# Substitutions in a minibinder for a bacterial DUF2132 protein

A tryptophan stands out at this site on a bacterial DUF2132 domain-containing protein. It sits in a helix, and its indole ring offers both a broad nonpolar face and a hydrogen-bond donor. The binder is an 87-residue minibinder.

Target sequence: MISKDPKKDGLAGRVTKLKDSEQRNNPLHGVRLDAILEELVAKLGWEELGKKINIRSFNYDPSIKSSLAFLRKTPWAREKVEQLYLRVIKK

Starting binder sequence: MTLKEKLEIIREKSKEFPKEFQEKFESDINYAFEKLEENGDSDENVKELTGIMLPFIDEVEYQLKTTGMAEKKYIEILEEFKKLLKQ

This is the structural model for those sequences.
């Protein structure tokens, strides 16, 4: 049962809270972003990864550390990485 | 000018970009608004969020150039965004 908080106004708009509750059907539940990136790099290499996901951090002095920093702050890019992982590693 | 006001200017002007870039602007701008709502608009939080938005602007420029969409008008708008954020 999702919490039925009866805070009268009900307009709490908890977008980030919903992200966590949606993890019950999330195929990436429990999978860390750094593990995702490490596996993609191990499987594809930086060159192919940068061709499949054209972001600057994959094509200019790529490293796990710098790419993680960017991905954690950039939701659309993180989503592309997660979807690629599902296609080529978890698929 | 507050970061909220800067972000609204950027959101409105970003409508001049191709649609796929408008979606990226909206995604990153919504993230910044969410963090302003969660953590307030202290100078420290504003500085941190500005430090997130500037690399995003550089990323848009990178993607325009590498996809063959780097028209002069878009590059000039991105420079305006960076100048606005650095105020």
């Amino acid at each position: 049962m999702i919490s039925k908080d009866p805070k009268k106004d009900g307009l709490a708009g908890r977008v980030t809270k919903l992200k966590d509750s949606e993890q019950r059907n999330n195929p990436l539940h429990g999978v860390r972003l750094d593990a995702i990136l490490e596996e993609l790099v191990a499987k594809l290499g930086w060159e192919e990864l940068g061709k499949k996901i054209n972001i600057r951090s994959f094509n200019y002095d790529p490293s796990i550390k710098s790419s993680l920093a960017f991905l954690r702050k950039t939701p659309w890019a993180r989503e592309k990485v997660e979807q690629l992982y599902l296609r080529v590693i978890k698929k | 000018m507050t970061l909220k006001e800067k972000l609204e200017i950027i959101r409105e002007k970003s409508k001049e970009f191709p649609k796929e870039f408008q979606e990226k602007f909206e995604s990153d701008i919504n993230y910044a608004f969410e963090k302003l709502e969660e953590n307030g608009d202290s100078d420290e939080n504003v500085k941190e969020l500005t430090g997130i938005m500037l690399p995003f602007i550089d990323e848009v420029e990178y993607q325009l150039k590498t996809t063959g969409m780097a028209e002069k008008k878009y590059i000039e708008i991105l420079e305006e965004f960076k100048k606005l954020l650095k105020q």

Every structure and outcome here is a computed prediction, and none has been tested in the laboratory.

At the start, the binder meets that tryptophan, target W76, with K24 and D28 from helix 2 and with F56 and E59 from helix 3. Farther along helix 3, binder Y62, Q63 and T66 reach target N54, in a loop. Each round makes one substitution in the incumbent, the best design so far.

## 1. A32->Q

How should the A32->Q variant rank against the starting design in predicted binding?

About level with it. Binder A32, in helix 2, has no lasting contact with the target, and the longer, polar glutamine finds none either. The added hydrogen-bonding capacity apparently goes unused at the interface, and the starting design remains the incumbent.

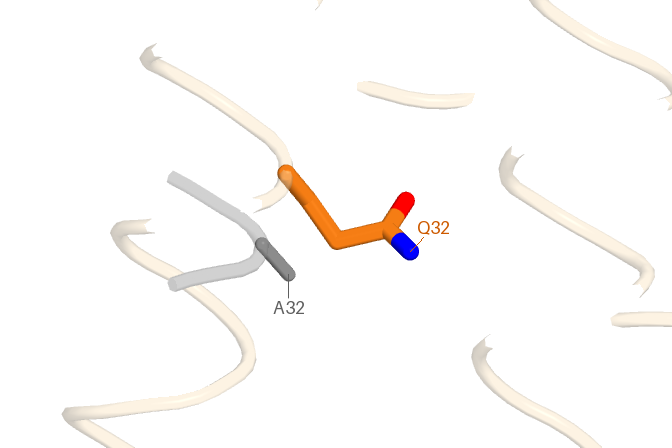
Binder A32->Q, with the old side chain in gray and the new one in orange; target residues, blue in close-ups, are too distant to appear here. Each close-up shows one of several predicted models, with close polar atoms joined by dashes; a bond that most other predictions lack is treated as absent in the text.

## 2. E59->Q

In what direction, if any, would E59->Q move predicted binding?

Downward. Binder E59, in helix 3, lies against target I55, F70 and W76 and forms a hydrogen bond with the backbone of target R56. With glutamine, the binder cannot be placed reliably on the target, so its contacts are unknown. Glutamine has nearly the same shape but no charge, which suggests that the carboxylate matters, perhaps as the stronger hydrogen-bond acceptor. E59 stays.

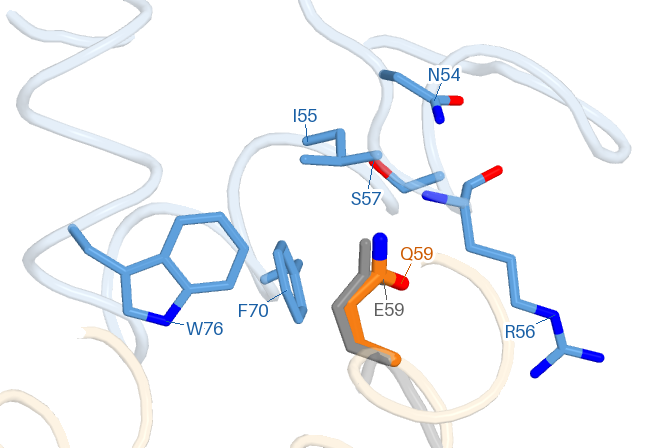
Binder E59->Q, with the variant laid onto the earlier design's pose, near target I55, R56, F70 and W76.

## 3. F56->V

Would the F56->V variant be expected to bind more weakly than the incumbent, or more strongly?

More weakly, the prediction says. Binder F56, in helix 3, rests against target W76, whereas the valine variant yields no trustworthy bound arrangement. A short, branched side chain probably cannot replace the surface that one aromatic ring offers another, and valine is also less suited to a helix. The incumbent keeps F56.

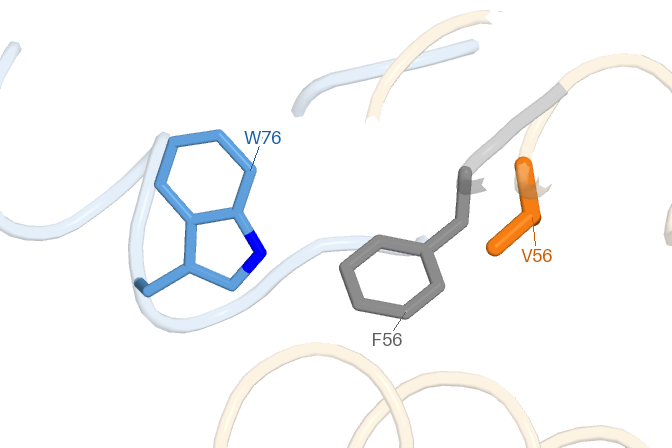
Binder F56->V beside target W76.

## 4. S27->M

Is S27->M positive, negative or null for predicted affinity?

Null, most likely. Binder S27, in helix 2, only grazes target P75 and W76. Methionine settles against both, and the binder shifts on the target. The extra nonpolar contact may be offset by that shift or by the cost of ordering a flexible side chain. Fuller contact need not mean a better design, and S27 stays.

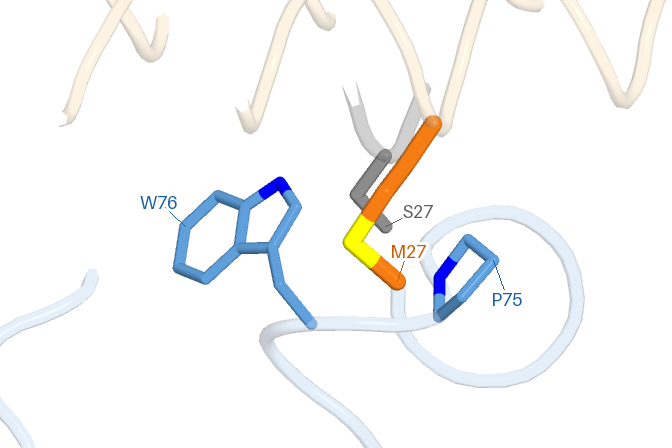
Binder S27->M near target P75 and W76.

## 5. D28->S

Where should the D28->S variant stand relative to the incumbent in modelled binding?

Above it. Binder D28, in helix 2, forms a hydrogen bond with target W76, and so does serine, so the contacts alone do not explain the gain. A small, neutral hydroxyl may be easier to accommodate here than a carboxylate, which is costly to strip of water. The S28 variant becomes the incumbent.

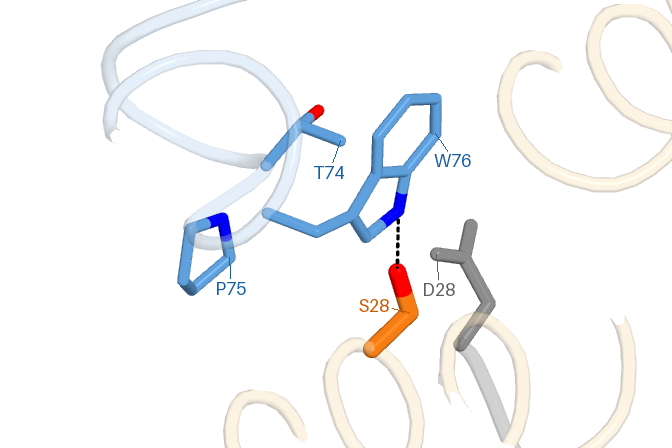
Binder D28->S alongside target T74, P75 and W76.

## 6. K65->V

Which way, if at all, does K65->V move computed binding?

It moves down. Neither lysine nor valine at this helix 3 position holds a steady contact with the target. Yet the binder shifts, and binder Y62 no longer rests against target Y60. The effect appears to be indirect, possibly because a beta-branched residue disturbs the helix a turn away from Y62. K65 is retained.

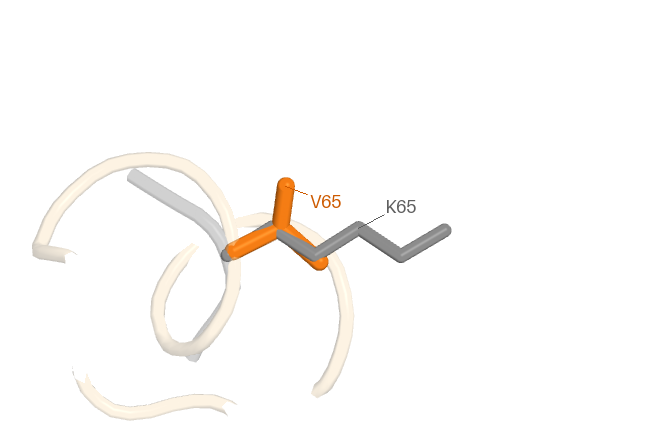
Binder K65->V, with no target residue near enough to be drawn.

## 7. I52->V

Is the I52->V variant predicted to be a weaker binder than the incumbent, or a stronger one?

Stronger, most likely. Binder I52, in helix 3, sits against target K73, and valine keeps that contact with one carbon fewer. Lysine has a hydrocarbon stem that can suit either nonpolar neighbor. The smaller one may fit more comfortably, though the unchanged contact leaves the cause open. V52 joins S28 in the incumbent.

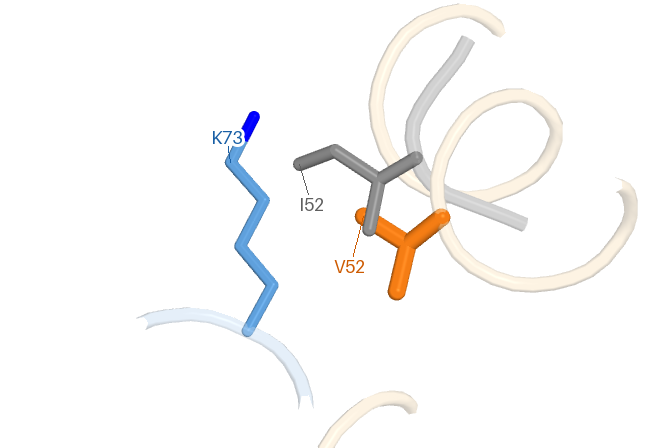
Binder I52->V next to target K73.

## 8. S28->D

Should S28->D be rated positive, negative or null for predicted affinity?

Negative, and by a wide margin. The hydrogen bond from binder S28 to target W76 disappears, and aspartate only brushes target K73, T74, P75 and W76. Binder S27 also loses a hydrogen bond to the backbone of target W76, and binder F56 loses its packing against the same residue.

This reversal of round 5 costs more than that round gains. The binder now carries V52, so the effect of a residue may depend on the sequence around it. S28 stays.

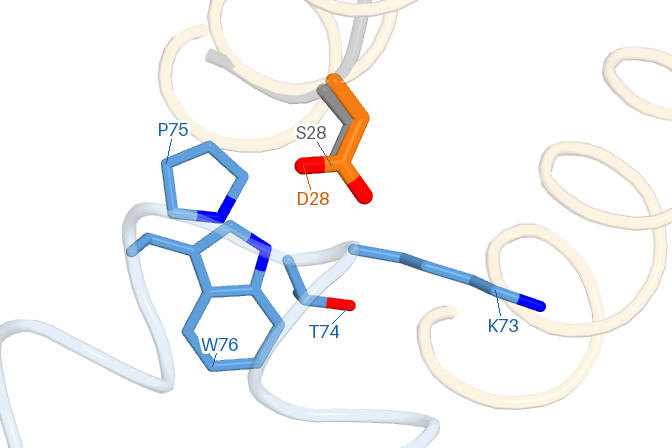
Binder S28->D with target K73, T74, P75 and W76.

## 9. V52->E

How should the V52->E variant be ranked against the incumbent in computed binding?

Far below it. Glutamate at binder position 52 lies against target K73, as valine does, but no salt bridge appears despite the opposite charges. A plausible reading is that the position favors nonpolar contact with the lysine's stem, where a carboxylate would give up water for little return. The incumbent keeps V52.

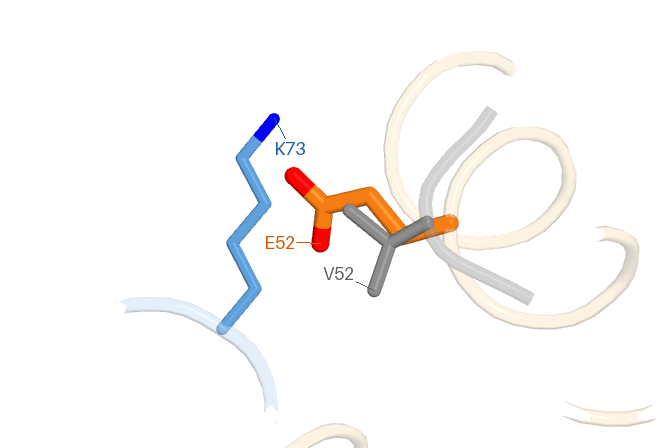
Binder V52->E beside target K73.

## 10. S28->V

In what direction, if any, would S28->V shift modelled binding?

Sharply downward. Binder S28 forms a hydrogen bond with target W76, which valine's side chain cannot do, and the variant has no dependable placement on the target. The missing hydroxyl, the added bulk or both may be responsible. Taken with the aspartate results, this suggests that removing the charge is not enough and that the position prefers something small and polar. S28 remains.

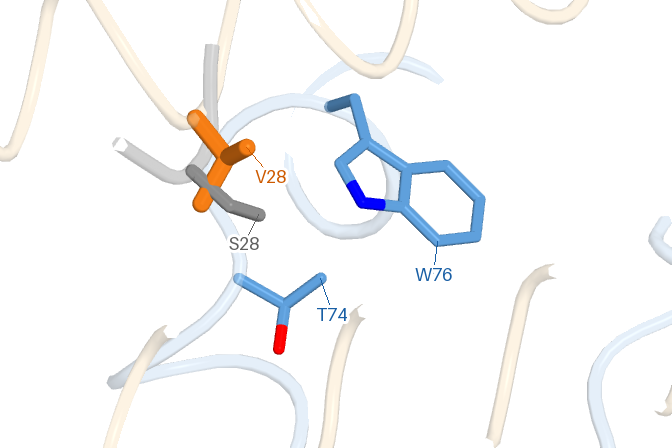
Binder S28->V near target T74 and W76.

## 11. P55->I

Would the P55->I variant be expected to hold the target less tightly than the incumbent, or more?

Much more tightly, according to the prediction. Binder P55, in helix 3, makes no sustained contact with the target, while isoleucine reaches target F70, a natural partner for a nonpolar side chain. Replacing proline also restores a backbone NH and may steady the helix that carries binder F56 and E59. This round cannot separate the two effects. Binder I55 enters the incumbent alongside S28 and V52.

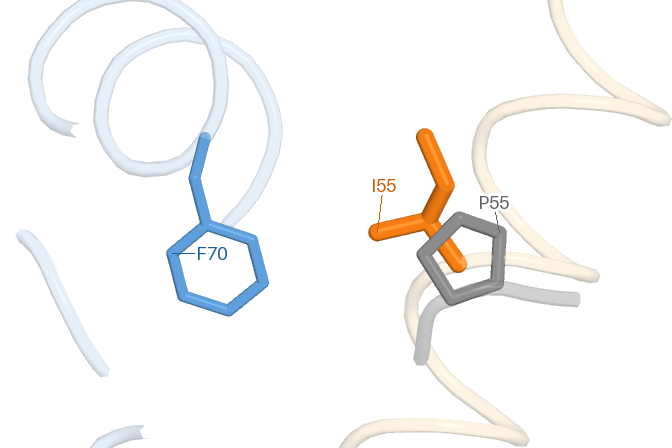
Binder P55->I next to target F70.

## 12. Q63->S

For computed affinity, does Q63->S count as positive, negative or null?

Negative, most likely. Binder Q63, in helix 3, forms a hydrogen bond with the backbone of target N54. Serine has no regular contact with the target, presumably because it is too short to span the gap. Binder E59 gains packing against target R56, but that evidently does not compensate. Q63 stays.

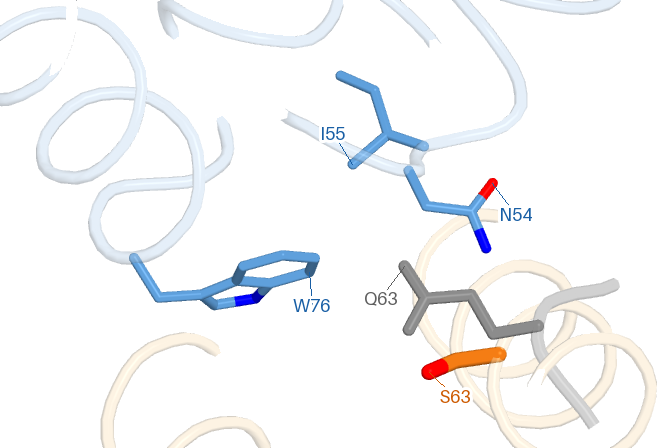
Binder Q63->S with target N54, I55 and W76.

## 13. K24->W

Where does the K24->W variant rank against the incumbent in predicted binding?

A long way below. Binder K24, in helix 2, leans on target W76, and the new tryptophan does too, so the contacts leave the drop unexplained. Lysine can lay its flexible chain along an indole and bring a positive charge near the ring, an arrangement that a bulky, rigid aromatic may not reproduce. K24 is kept.

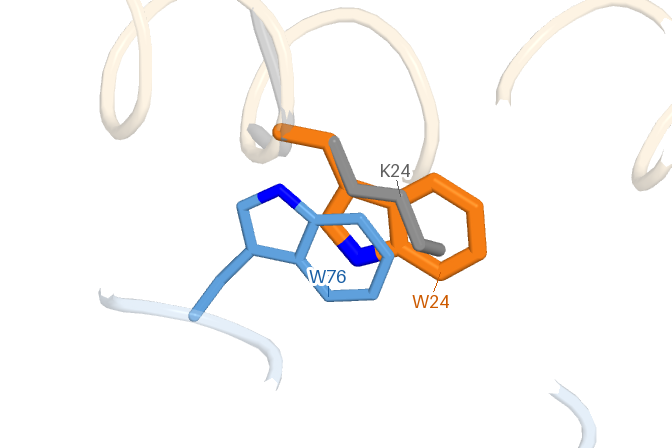
Binder K24->W beside target W76, with the old binder laid onto the new pose.

## 14. E59->N

Which way, if any, would E59->N take predicted binding?

Steeply down. Asparagine at binder position 59 preserves the hydrogen bond to the backbone of target R56 and the contact with target F70, but it loses glutamate's packing against target I55 and W76. That hydrogen bond therefore seems insufficient by itself. Since glutamine also fares worse in round 2, charge probably matters as well as reach. E59 remains.

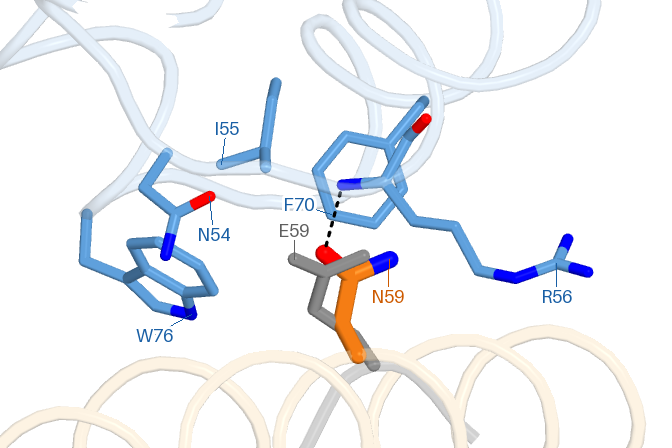
Binder E59->N among target N54, I55, R56, F70 and W76.

## 15. E37->W

Should the E37->W variant be expected to bind more weakly or more strongly than the incumbent?

Probably neither, as the two are predicted to be roughly equal. Binder E37, in helix 2, has no persistent contact with the target, and tryptophan establishes none. As in round 1, a larger side chain seems to add little without a steady partner. The incumbent is unchanged.

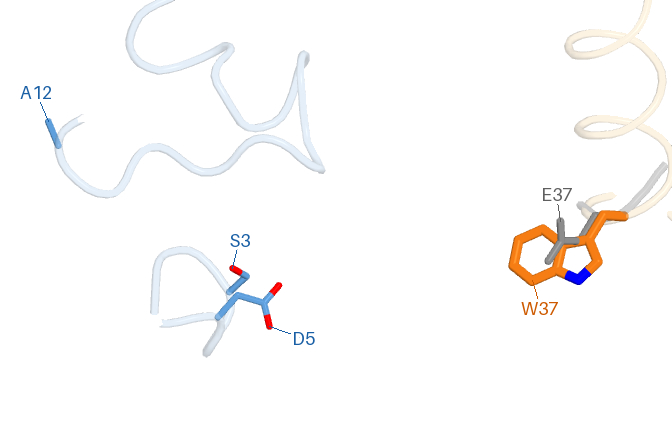
Binder E37->W with target S3, D5 and A12.

## 16. V52->Q

Would V52->Q be positive, negative or null for modelled affinity?

Strongly negative, most likely. Glutamine at binder position 52 still touches target K73, as does every residue tried there. It is neutral yet fares badly like glutamate, so negative charge alone is unlikely to explain round 9. A preference for a compact, nonpolar side chain fits both results, as well as valine's advantage over isoleucine. V52 stays.

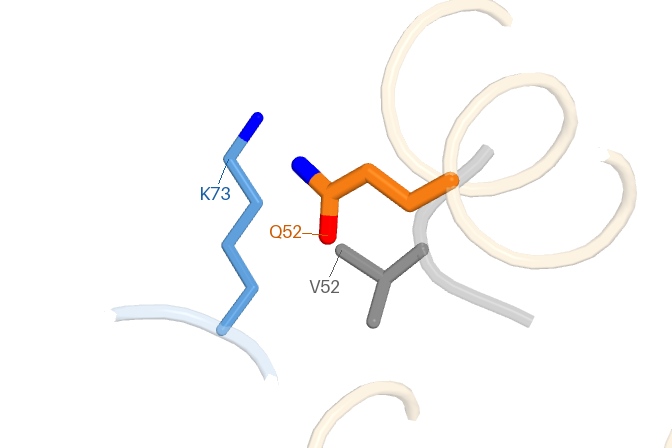
Binder V52->Q near target K73.

## The final design

The best design overall is the incumbent from round 11. It carries D28->S, I52->V and P55->I, and it ranks far above the starting design in predicted binding, with a confidently modelled interface.

Final binder sequence: MTLKEKLEIIREKSKEFPKEFQEKFESSINYAFEKLEENGDSDENVKELTGVMLIFIDEVEYQLKTTGMAEKKYIEILEEFKKLLKQ

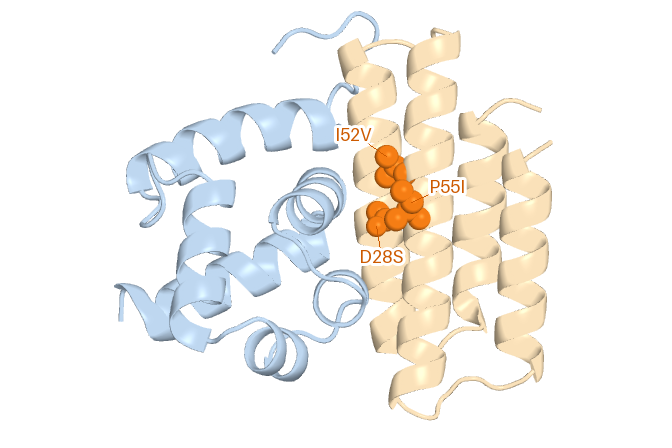
The whole final complex, with the target in pale blue, the binder in pale orange and the side chains that differ from the start as orange spheres.

## What this target wants from a binder

Around target W76, the predictions favor lysine at binder position 24, a small neutral hydroxyl at 28 and an aromatic ring at 56. They also favor compact, nonpolar valine at binder position 52 against target K73, and isoleucine over proline at 55 against target F70.

Glutamate is preferred at binder position 59, where it spans target I55, F70 and W76 and bonds to the backbone of target R56. Position 63 appears to need a polar side chain long enough to reach the backbone of target N54. Binder Y62 and T66 also form hydrogen bonds with N54, and binder Y31 rests on target K73 and P75, but no substitution tests these three.

On the binder, the predictions argue against tryptophan at 24, aspartate or valine at 28, long polar residues at 52, valine at 56, amides at 59 and serine at 63. They also disfavor valine at 65, even though that position has no steady contact with the target. The larger side chains tried at 27, 32 and 37 bring no predicted benefit, so the results favor matching size and polarity to each target partner over simply adding bulk.